The target was a Saposin B-type domain-containing protein from Strongyloidea.

Target sequence: MFGVVLVLSLLFLQSSPQNYDMECLWCINVVYSAQDYFGDDIVNATNQQLDDYFNQECRLDRIKSPLLSAVCYEMFQNHQDALFKDLRQNASALQTCLDCGFCETS

Starting binder sequence: NVEELLREAARSPESRQQMFAVFYEFFQDLYRRRKRVRRRGGGSEEELEEIEEELDEAYELFEMFVRFVQEEEEEEEEEQ

Folding the sequences together gives this model.
């Protein structure tokens, strides 16, 4: 009885779980930092303000972790349109990183 | 201790995934708490300081975990 319920529960967990890995979590932290920096004004951030922020932030992130810095640069240089759009829409960090391709649904 | 826990979690793909999910929830909780405290606009400087310290610790633990995962992946490549 418990065994069957446990197996069914695990099967339901497998059918839905978000697949987190290190690049996904670094991306989420990059988005969190940007949302924190701009606050509620993020919906009105201009492209120039976002460019200035990421040019400095990605460089400074190397102090915390070279991997965080590398992910920040990849987001900024190669996924900028999705990144800036979702930031200005105040999308969740998870949704932003799904749209940038760093996170995956399983 | 925490270091040994992270090292053990790094050894298999399943435990890595579980630990990444734990870190996701931990980061999400900390950022939500900081956002809530900031929206109060009050003199909660002590509470913000505590949350910032927890975030710094979370970053350090996550960097340590990532380093252990990378070490395990390198050892796996060398053994193949």
């Amino acid at each position: 009885m418990f065994g069957v319920v446990l197996v069914l529960s695990l099967l339901f967990l497998q059918s839905s779980p978000q697949n987190y890995d290190m690049e996904c979590l670094w991306c989420i932290n990059v988005v969190y930092s940007a949302q924190d920096y701009f606050g509620d004004d993020i919906v009105n951030a201009t492209n120039q303000q976002l460019d200035d922020y990421f040019n400095q932030e990605c460089r400074l992130d190397r102090i915390k972790s070279p991997l965080l810095s590398a992910v920040c640069y990849e987001m900024f240089q190669n996924h900028q349109d999705a990144l800036f759009k979702d930031l200005r829409q105040n999308a969740s960090a998870l949704q932003t990183c799904l749209d940038c391709g760093f996170c995956e649904t399983s | 201790n925490v270091e040994e826990l992270l090292r053990e979690a790094a050894r298999s793909p399943e435990s890595r995934q579980q630990m990444f999910a734990v870190f996701y929830e931990f980061f999400q909780d900390l950022y939500r708490r900081r956002k809530r405290v900031r929206r109060r606009g009050g003199g909660s400087e002590e509470e913000l300081e505590e949350i910032e310290e927890e975030l710094d610790e979370a970053y350090e633990l996550f960097e340590m975990f990532v380093r252990f995962v990378q070490e395990e992946e390198e050892e796996e490549e060398e053994e193949q």

All structures and changes in binding described here were computed from predicted interfaces, and none was measured.

## Round 1

Next to the starting design, the Tyr24→Asp/Tyr31→His/Arg38→Lys variant was predicted to bind the target about equally well. All three positions lay on binder helix 2. Tyr24 had packed against target Tyr20, Leu25 and Ile28; the shorter Asp lost Ile28 but added a hydrogen bond to Tyr20. His31 kept the contact with target Tyr32 and hydrogen-bonded to target Asn29 and Asp36, whereas Lys38 only grazed Asp36, the former salt-bridge partner of Arg38. The pose also shifted, and gains may have offset losses. The starting design was retained.

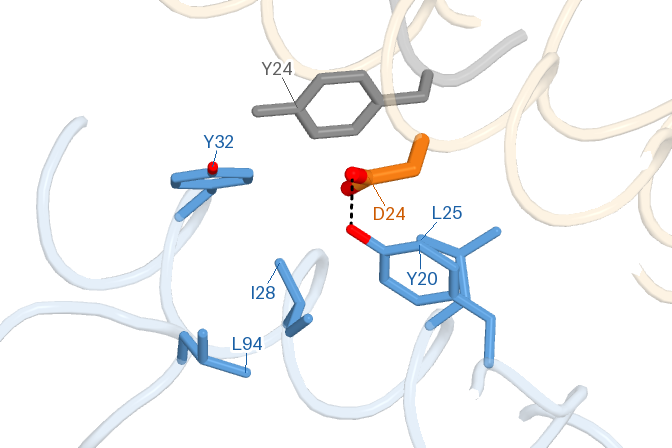
Binder Tyr24→Asp is shown near target Tyr20, Leu25, Ile28 and Tyr32, with the old side chain in gray, the new one in orange and target residues in blue. Here and below, any dashes link polar atoms that lie close in one sampled model; a bond that most other predictions lack is treated as absent in the text.

## Round 2

Predicted binding by the Tyr24→Lys variant trailed that of the starting design, and the mutation was dropped. The variant could not be placed reliably on the target, so its contacts were unknown. A flexible, charged chain was plausibly a poor substitute for a ring lying against the largely nonpolar patch of target Tyr20, Leu25 and Ile28.

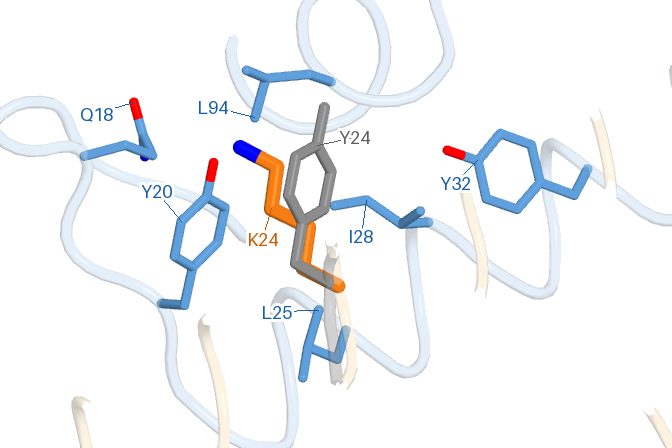
Binder Tyr24→Lys is overlaid on the earlier pose, near target Tyr20, Leu25 and Ile28.

## Round 3

By the model's reckoning, the Gln17→Phe variant was a weaker binder than the starting design. Gln17, on binder helix 2, had rested against Asn19 in a target loop. The variant's pose was uncertain, but a bulky, nonpolar ring may have been ill suited to this polar neighbor. Gln17 was kept.

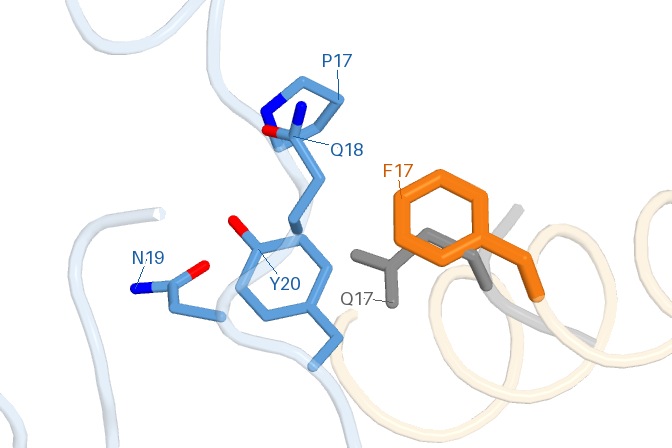
Binder Gln17→Phe is shown beside target Pro17, Gln18, Asn19 and Tyr20.

## Round 4

The predicted effect of Ala21→Tyr/Tyr24→Phe/Phe27→Thr on affinity was detrimental, and the set was discarded. Binder Ala21 had contacted target Tyr20, Tyr24 the nonpolar patch, and Phe27 target Asn29. The mutations added bulk at the first site, removed a hydroxyl at the second and removed a ring at the third. No dependable pose emerged, and the loss could not be assigned to any one of them.

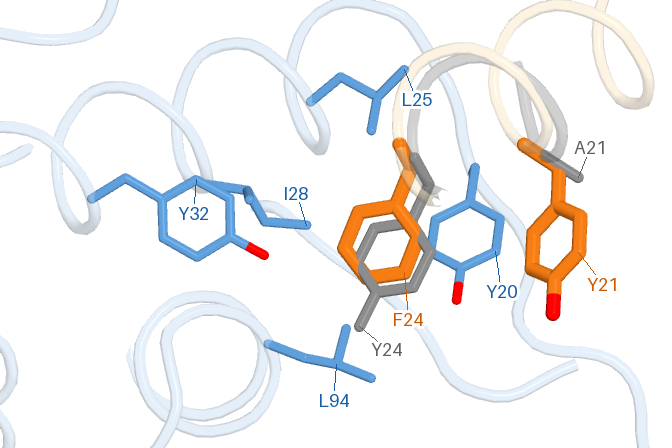
Binder Tyr24→Phe and Ala21→Tyr are overlaid on the earlier pose, near target Tyr20, Leu25 and Ile28.

## Round 5

Compared with the starting design, the Tyr24→Glu variant was expected to bind less well, and it was not kept. Its placement was unresolved. As with Lys, losing the ring's packing against target Tyr20, Leu25 and Ile28 was a likely cost. Asp had been tolerated here in round 1, but only alongside other mutations and in a shifted pose.

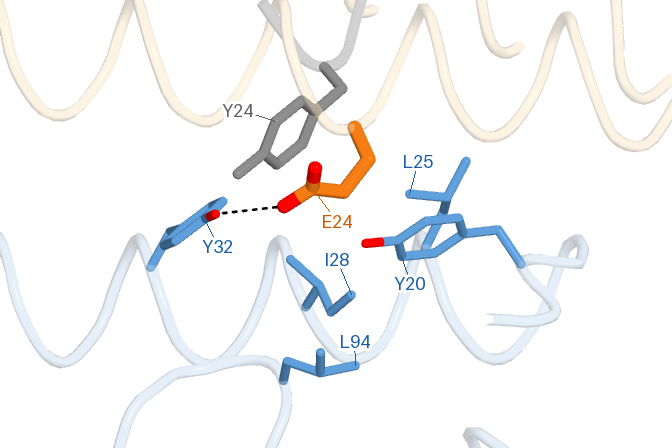
Binder Tyr24→Glu is shown near target Tyr20, Leu25, Ile28 and Tyr32.

## Round 6

Computed binding by the Arg39→Lys variant resembled that of the starting design. Arg39, on binder helix 2, had formed a salt bridge with target Asp40, whereas Lys39 made no persistent contact. The bridge therefore appeared to contribute little, as is common for ion pairs exposed to water. The mutation was not adopted.

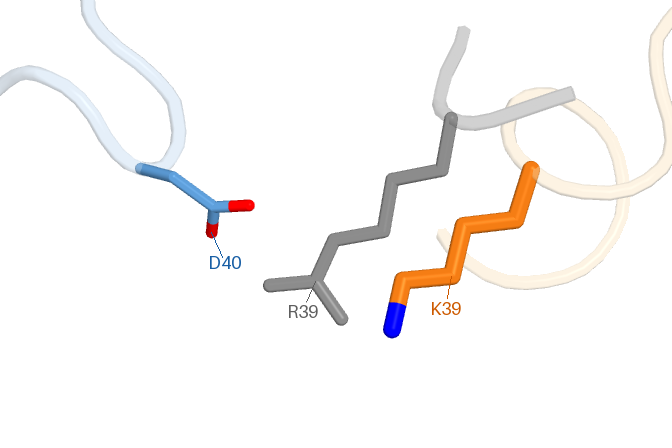
Binder Arg39→Lys is shown with target Asp40.

## Round 7

The model rated the Ala21→Met/Phe27→Tyr/Gln70→Leu variant a far weaker binder than the starting design. Binder Ala21 and Phe27 had lain against target Tyr20 and Asn29, respectively, while Gln70 on helix 3 had only brushed target Met22 and Leu67. Without a reliable pose, the contacts offered no explanation. Phe27 had also been replaced in round 4, but never alone, so its role remained unsettled. All three mutations were dropped.

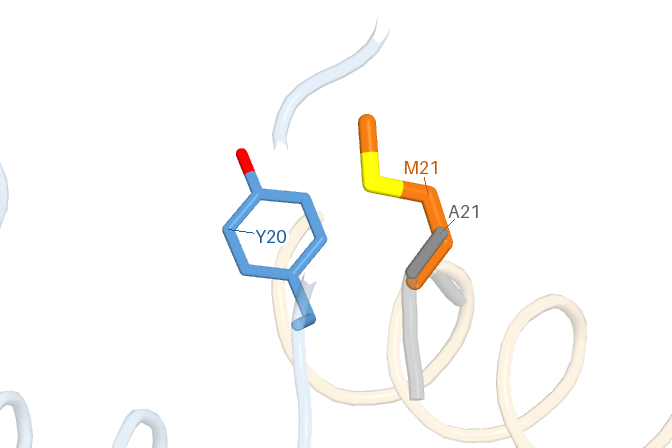
Binder Ala21→Met is overlaid on the earlier pose beside target Tyr20.

## Round 8

The computed effect of Tyr59→Phe on affinity was beneficial. Tyr59, on binder helix 3, had packed against target Trp26 and Asn29 and hydrogen-bonded to the latter. Phe kept the packing but lost the bond, suggesting that the hydroxyl had cost more in crowding or lost hydration than it returned. This variant became the best design so far.

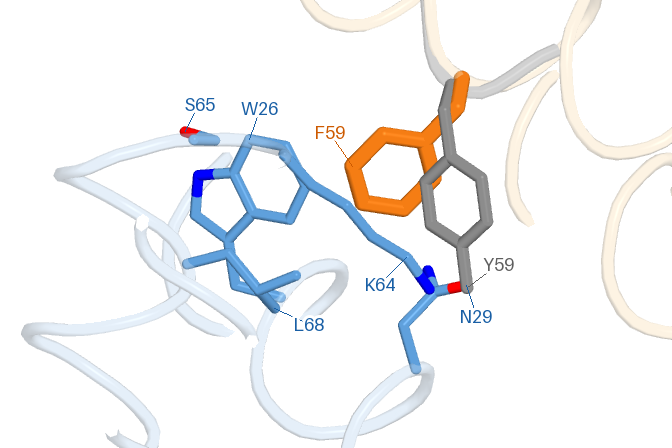
Binder Tyr59→Phe is shown near target Trp26, Asn29 and Lys64, with the old binder overlaid on the new pose.

## Round 9

Next to the best design so far, the Arg38→Lys variant was predicted to bind better, and the mutation was carried forward. Both side chains formed a salt bridge with target Asp36, so the contacts did not explain the gain. In round 1, the same mutation had barely reached Asp36, suggesting that its effect depended on the surrounding residues and the pose.

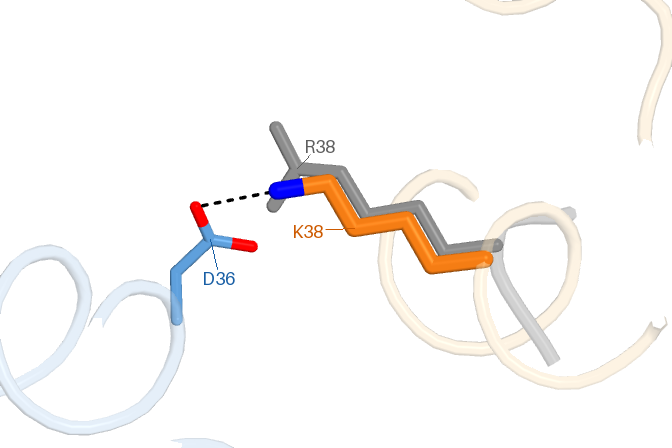
Binder Arg38→Lys is shown with target Asp36.

## Round 10

Modelled binding by the Val66→Ser variant surpassed that of the best design so far. Val66, on binder helix 3, had packed against target Met22. Ser preserved that contact and added a hydrogen bond to target Trp26, whose indole NH can donate to a hydroxyl; this probably underlay the gain. Elsewhere, binder Phe59 gained packing against target Lys64, and binder Gln17 lost a hydrogen bond to target Asn19. Ser66 was retained.

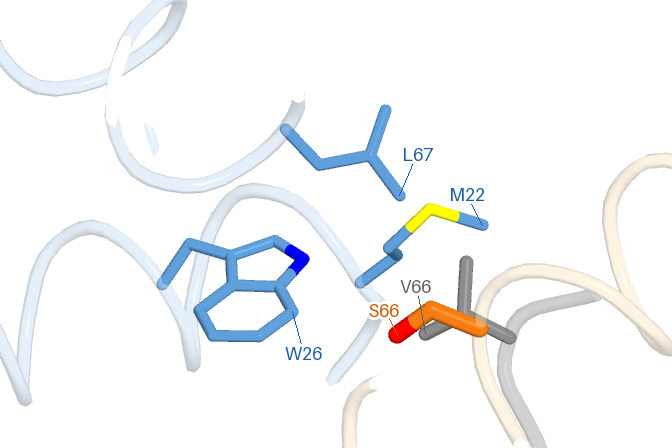
Binder Val66→Ser is shown near target Met22, Trp26 and Leu67.

## Round 11

In the model's estimate, the Tyr24→Gln variant was a weaker binder than the best design so far. Gln still contacted target Tyr20 and Leu25 and made a hydrogen bond to target Tyr32, but no longer reached Ile28. Binder Ala21 also lost its packing against target Tyr20, while binder Tyr31 gained a hydrogen bond to target Ser33. The new polar contacts apparently did not make up for the lost packing, and Tyr24 stayed.

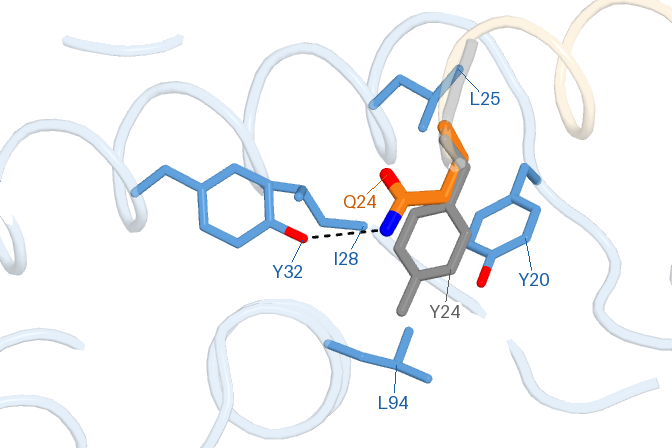
Binder Tyr24→Gln is shown near target Tyr20, Leu25, Ile28 and Tyr32.

## Round 12

The expected effect of Phe59→His on affinity was favorable, and the mutation was kept. Phe had packed against target Trp26, Asn29 and Lys64. His packed against Trp26 alone but restored a hydrogen bond to Asn29. Its compact ring may have supplied that bond without the bulk of the original Tyr. New hydrogen bonds from binder Tyr31 to target Ser33, and from binder Glu63 to the backbone of target Leu67, may also have helped.

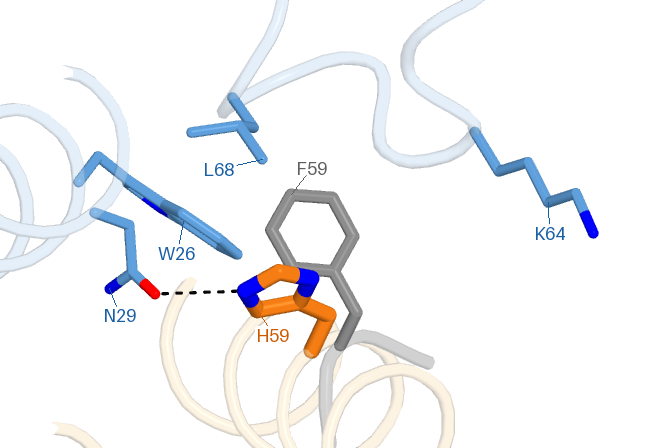
Binder Phe59→His is shown near target Trp26, Asn29 and Lys64.

## Round 13

Relative to the best design so far, the Gln18→Glu variant was predicted to bind about equally well. Neither side chain at this helix 2 position made lasting contact with the target, so the added negative charge presumably had no partner there. The mutation was not carried forward.

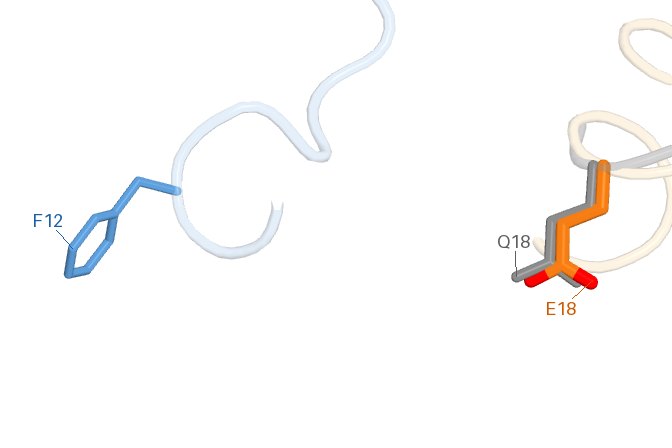
Binder Gln18→Glu is shown with target Phe12.

## Round 14

Predicted binding by the Gln18→Val variant was similar to that of the best design so far. The branched, nonpolar Val, like Gln and Glu, formed no stable contact with the target. Binder position 18 thus appeared to lie outside the working interface, and Gln was left in place.

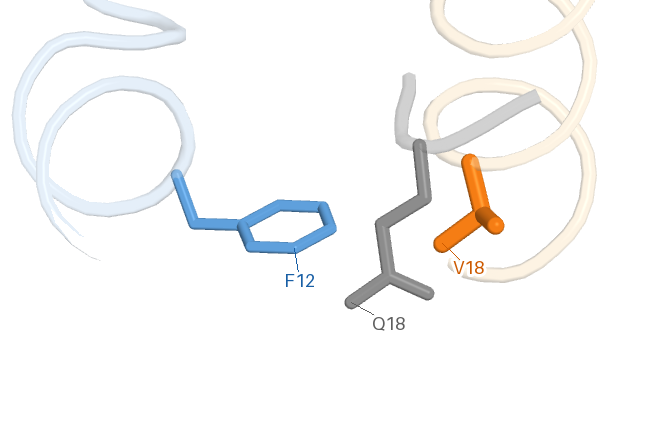
Binder Gln18→Val is shown with target Phe12.

## Round 15

By the model's reckoning, the Val2→Ala/Gln17→Phe/Val22→Leu variant was a much weaker binder than the best design so far, and it was discarded. Binder Val2 (helix 1) and Val22 (helix 2) had made no consistent target contact, whereas Gln17 had by then been hydrogen-bonding to the backbone of target Gln18. No trustworthy pose was obtained. Phe cannot form that side-chain bond and had been unfavorable alone in round 3, although the other mutations may have added to the loss.

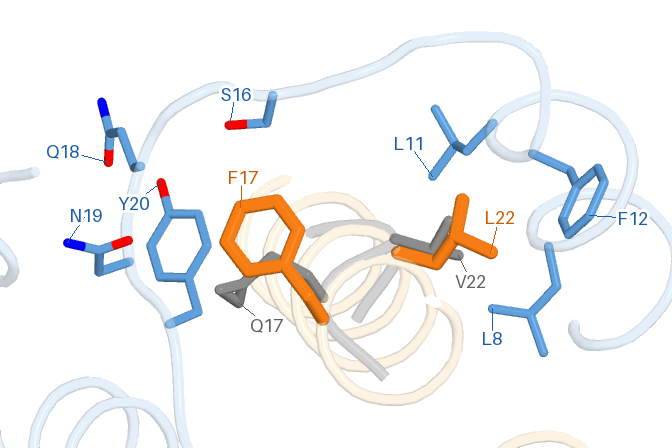
Binder Gln17→Phe and Val22→Leu are shown with target residues including Phe12, Gln18, Asn19 and Tyr20.

## Round 16

Little effect on affinity was expected from Ala21→Tyr. Binder Ala21 by then made only glancing contact with target Tyr20, whereas the larger Tyr packed against both Tyr20 and Ser16 of the target. There was evidently room for a ring, but the extra contact brought no clear predicted benefit, and Ala21 was retained.

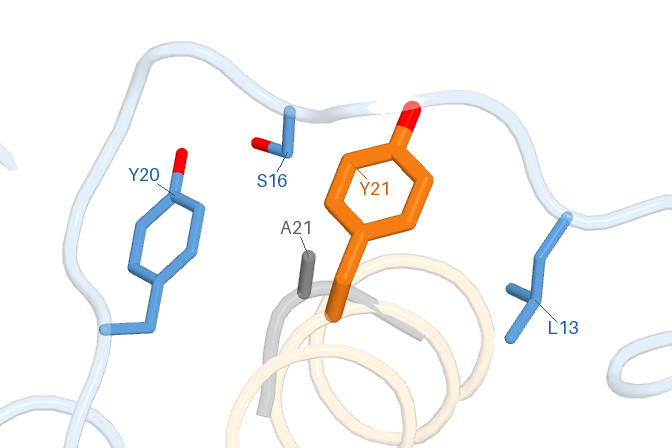
Binder Ala21→Tyr is shown near target Leu13, Ser16 and Tyr20.

## Round 17

Next to the best design so far, the Leu5→Glu/Gln28→Glu/Tyr31→Trp variant was predicted to bind better, and all three mutations were kept. Position 5, on binder helix 1, made no steady contact before or after. Gln28 had only skimmed target Tyr32, whereas Glu28 packed against it and formed a hydrogen bond, as suits a carboxylate beside a phenol. Trp31 kept the hydrogen bond to target Asn29, lost the one to Ser33, and extended its packing from Tyr32 to Ser33 and Asp36.

Elsewhere, binder Lys38 gained a hydrogen bond to the backbone of target Asp36, and binder Gln70 packed against target Leu67 as Glu63 lost its contacts there. Broader coverage around target Tyr32 was a plausible source of the gain, but no mutation was tested alone.

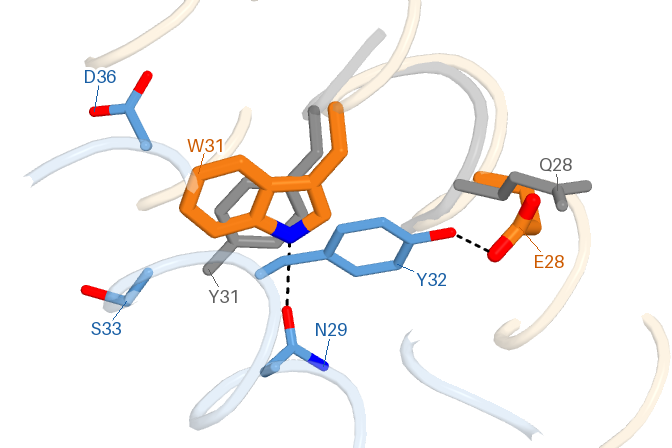
Binder Tyr31→Trp and Gln28→Glu are shown near target Asn29, Tyr32, Ser33 and Asp36.

## Final design

The round 17 variant was the best overall, carrying Leu5→Glu/Gln28→Glu/Tyr31→Trp/Arg38→Lys/Tyr59→His/Val66→Ser. Its interface was modelled with confidence, and its predicted binding far exceeded that of the starting design.

Final binder sequence: NVEEELREAARSPESRQQMFAVFYEFFEDLWRRRKRVKRRGGGSEEELEEIEEELDEAHELFEMFSRFVQEEEEEEEEEQ

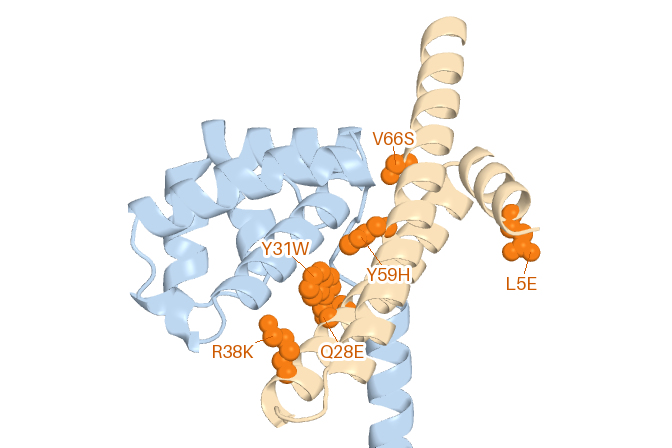
The final complex is shown with the target in pale blue, the binder in pale orange and the side chains that differ from the start as orange spheres.

## What the predictions favored

The predictions favored an aromatic core on binder helices 2 and 3, with Phe20, Tyr24 and Phe62 covering target Tyr20, Met22, Leu25, Trp26 and Ile28. Of these binder residues, only Tyr24 was varied, and no replacement improved on it.

Around the core, they favored side chains that combined packing with hydrogen bonding: His59 against target Trp26 and Asn29, a small Ser66 against Met22 and Trp26, and, tested only as part of a set, Glu28 and Trp31 around Tyr32. Binder Glu63 hydrogen-bonded to target Ser65, and binder Val69 and Gln70 bordered target Met22. Target Asp36 was met by positive charges from binder Arg34 and Lys38, with Lys preferred to Arg at position 38.

The changes to avoid were Lys, Glu or Gln at binder position 24 and Phe in place of the polar Gln17. Replacing binder Phe27 also warranted caution, though it was tried only in combinations. Little was predicted to be gained from changing binder position 18, placing Tyr at position 21 or preserving the salt bridge to target Asp40.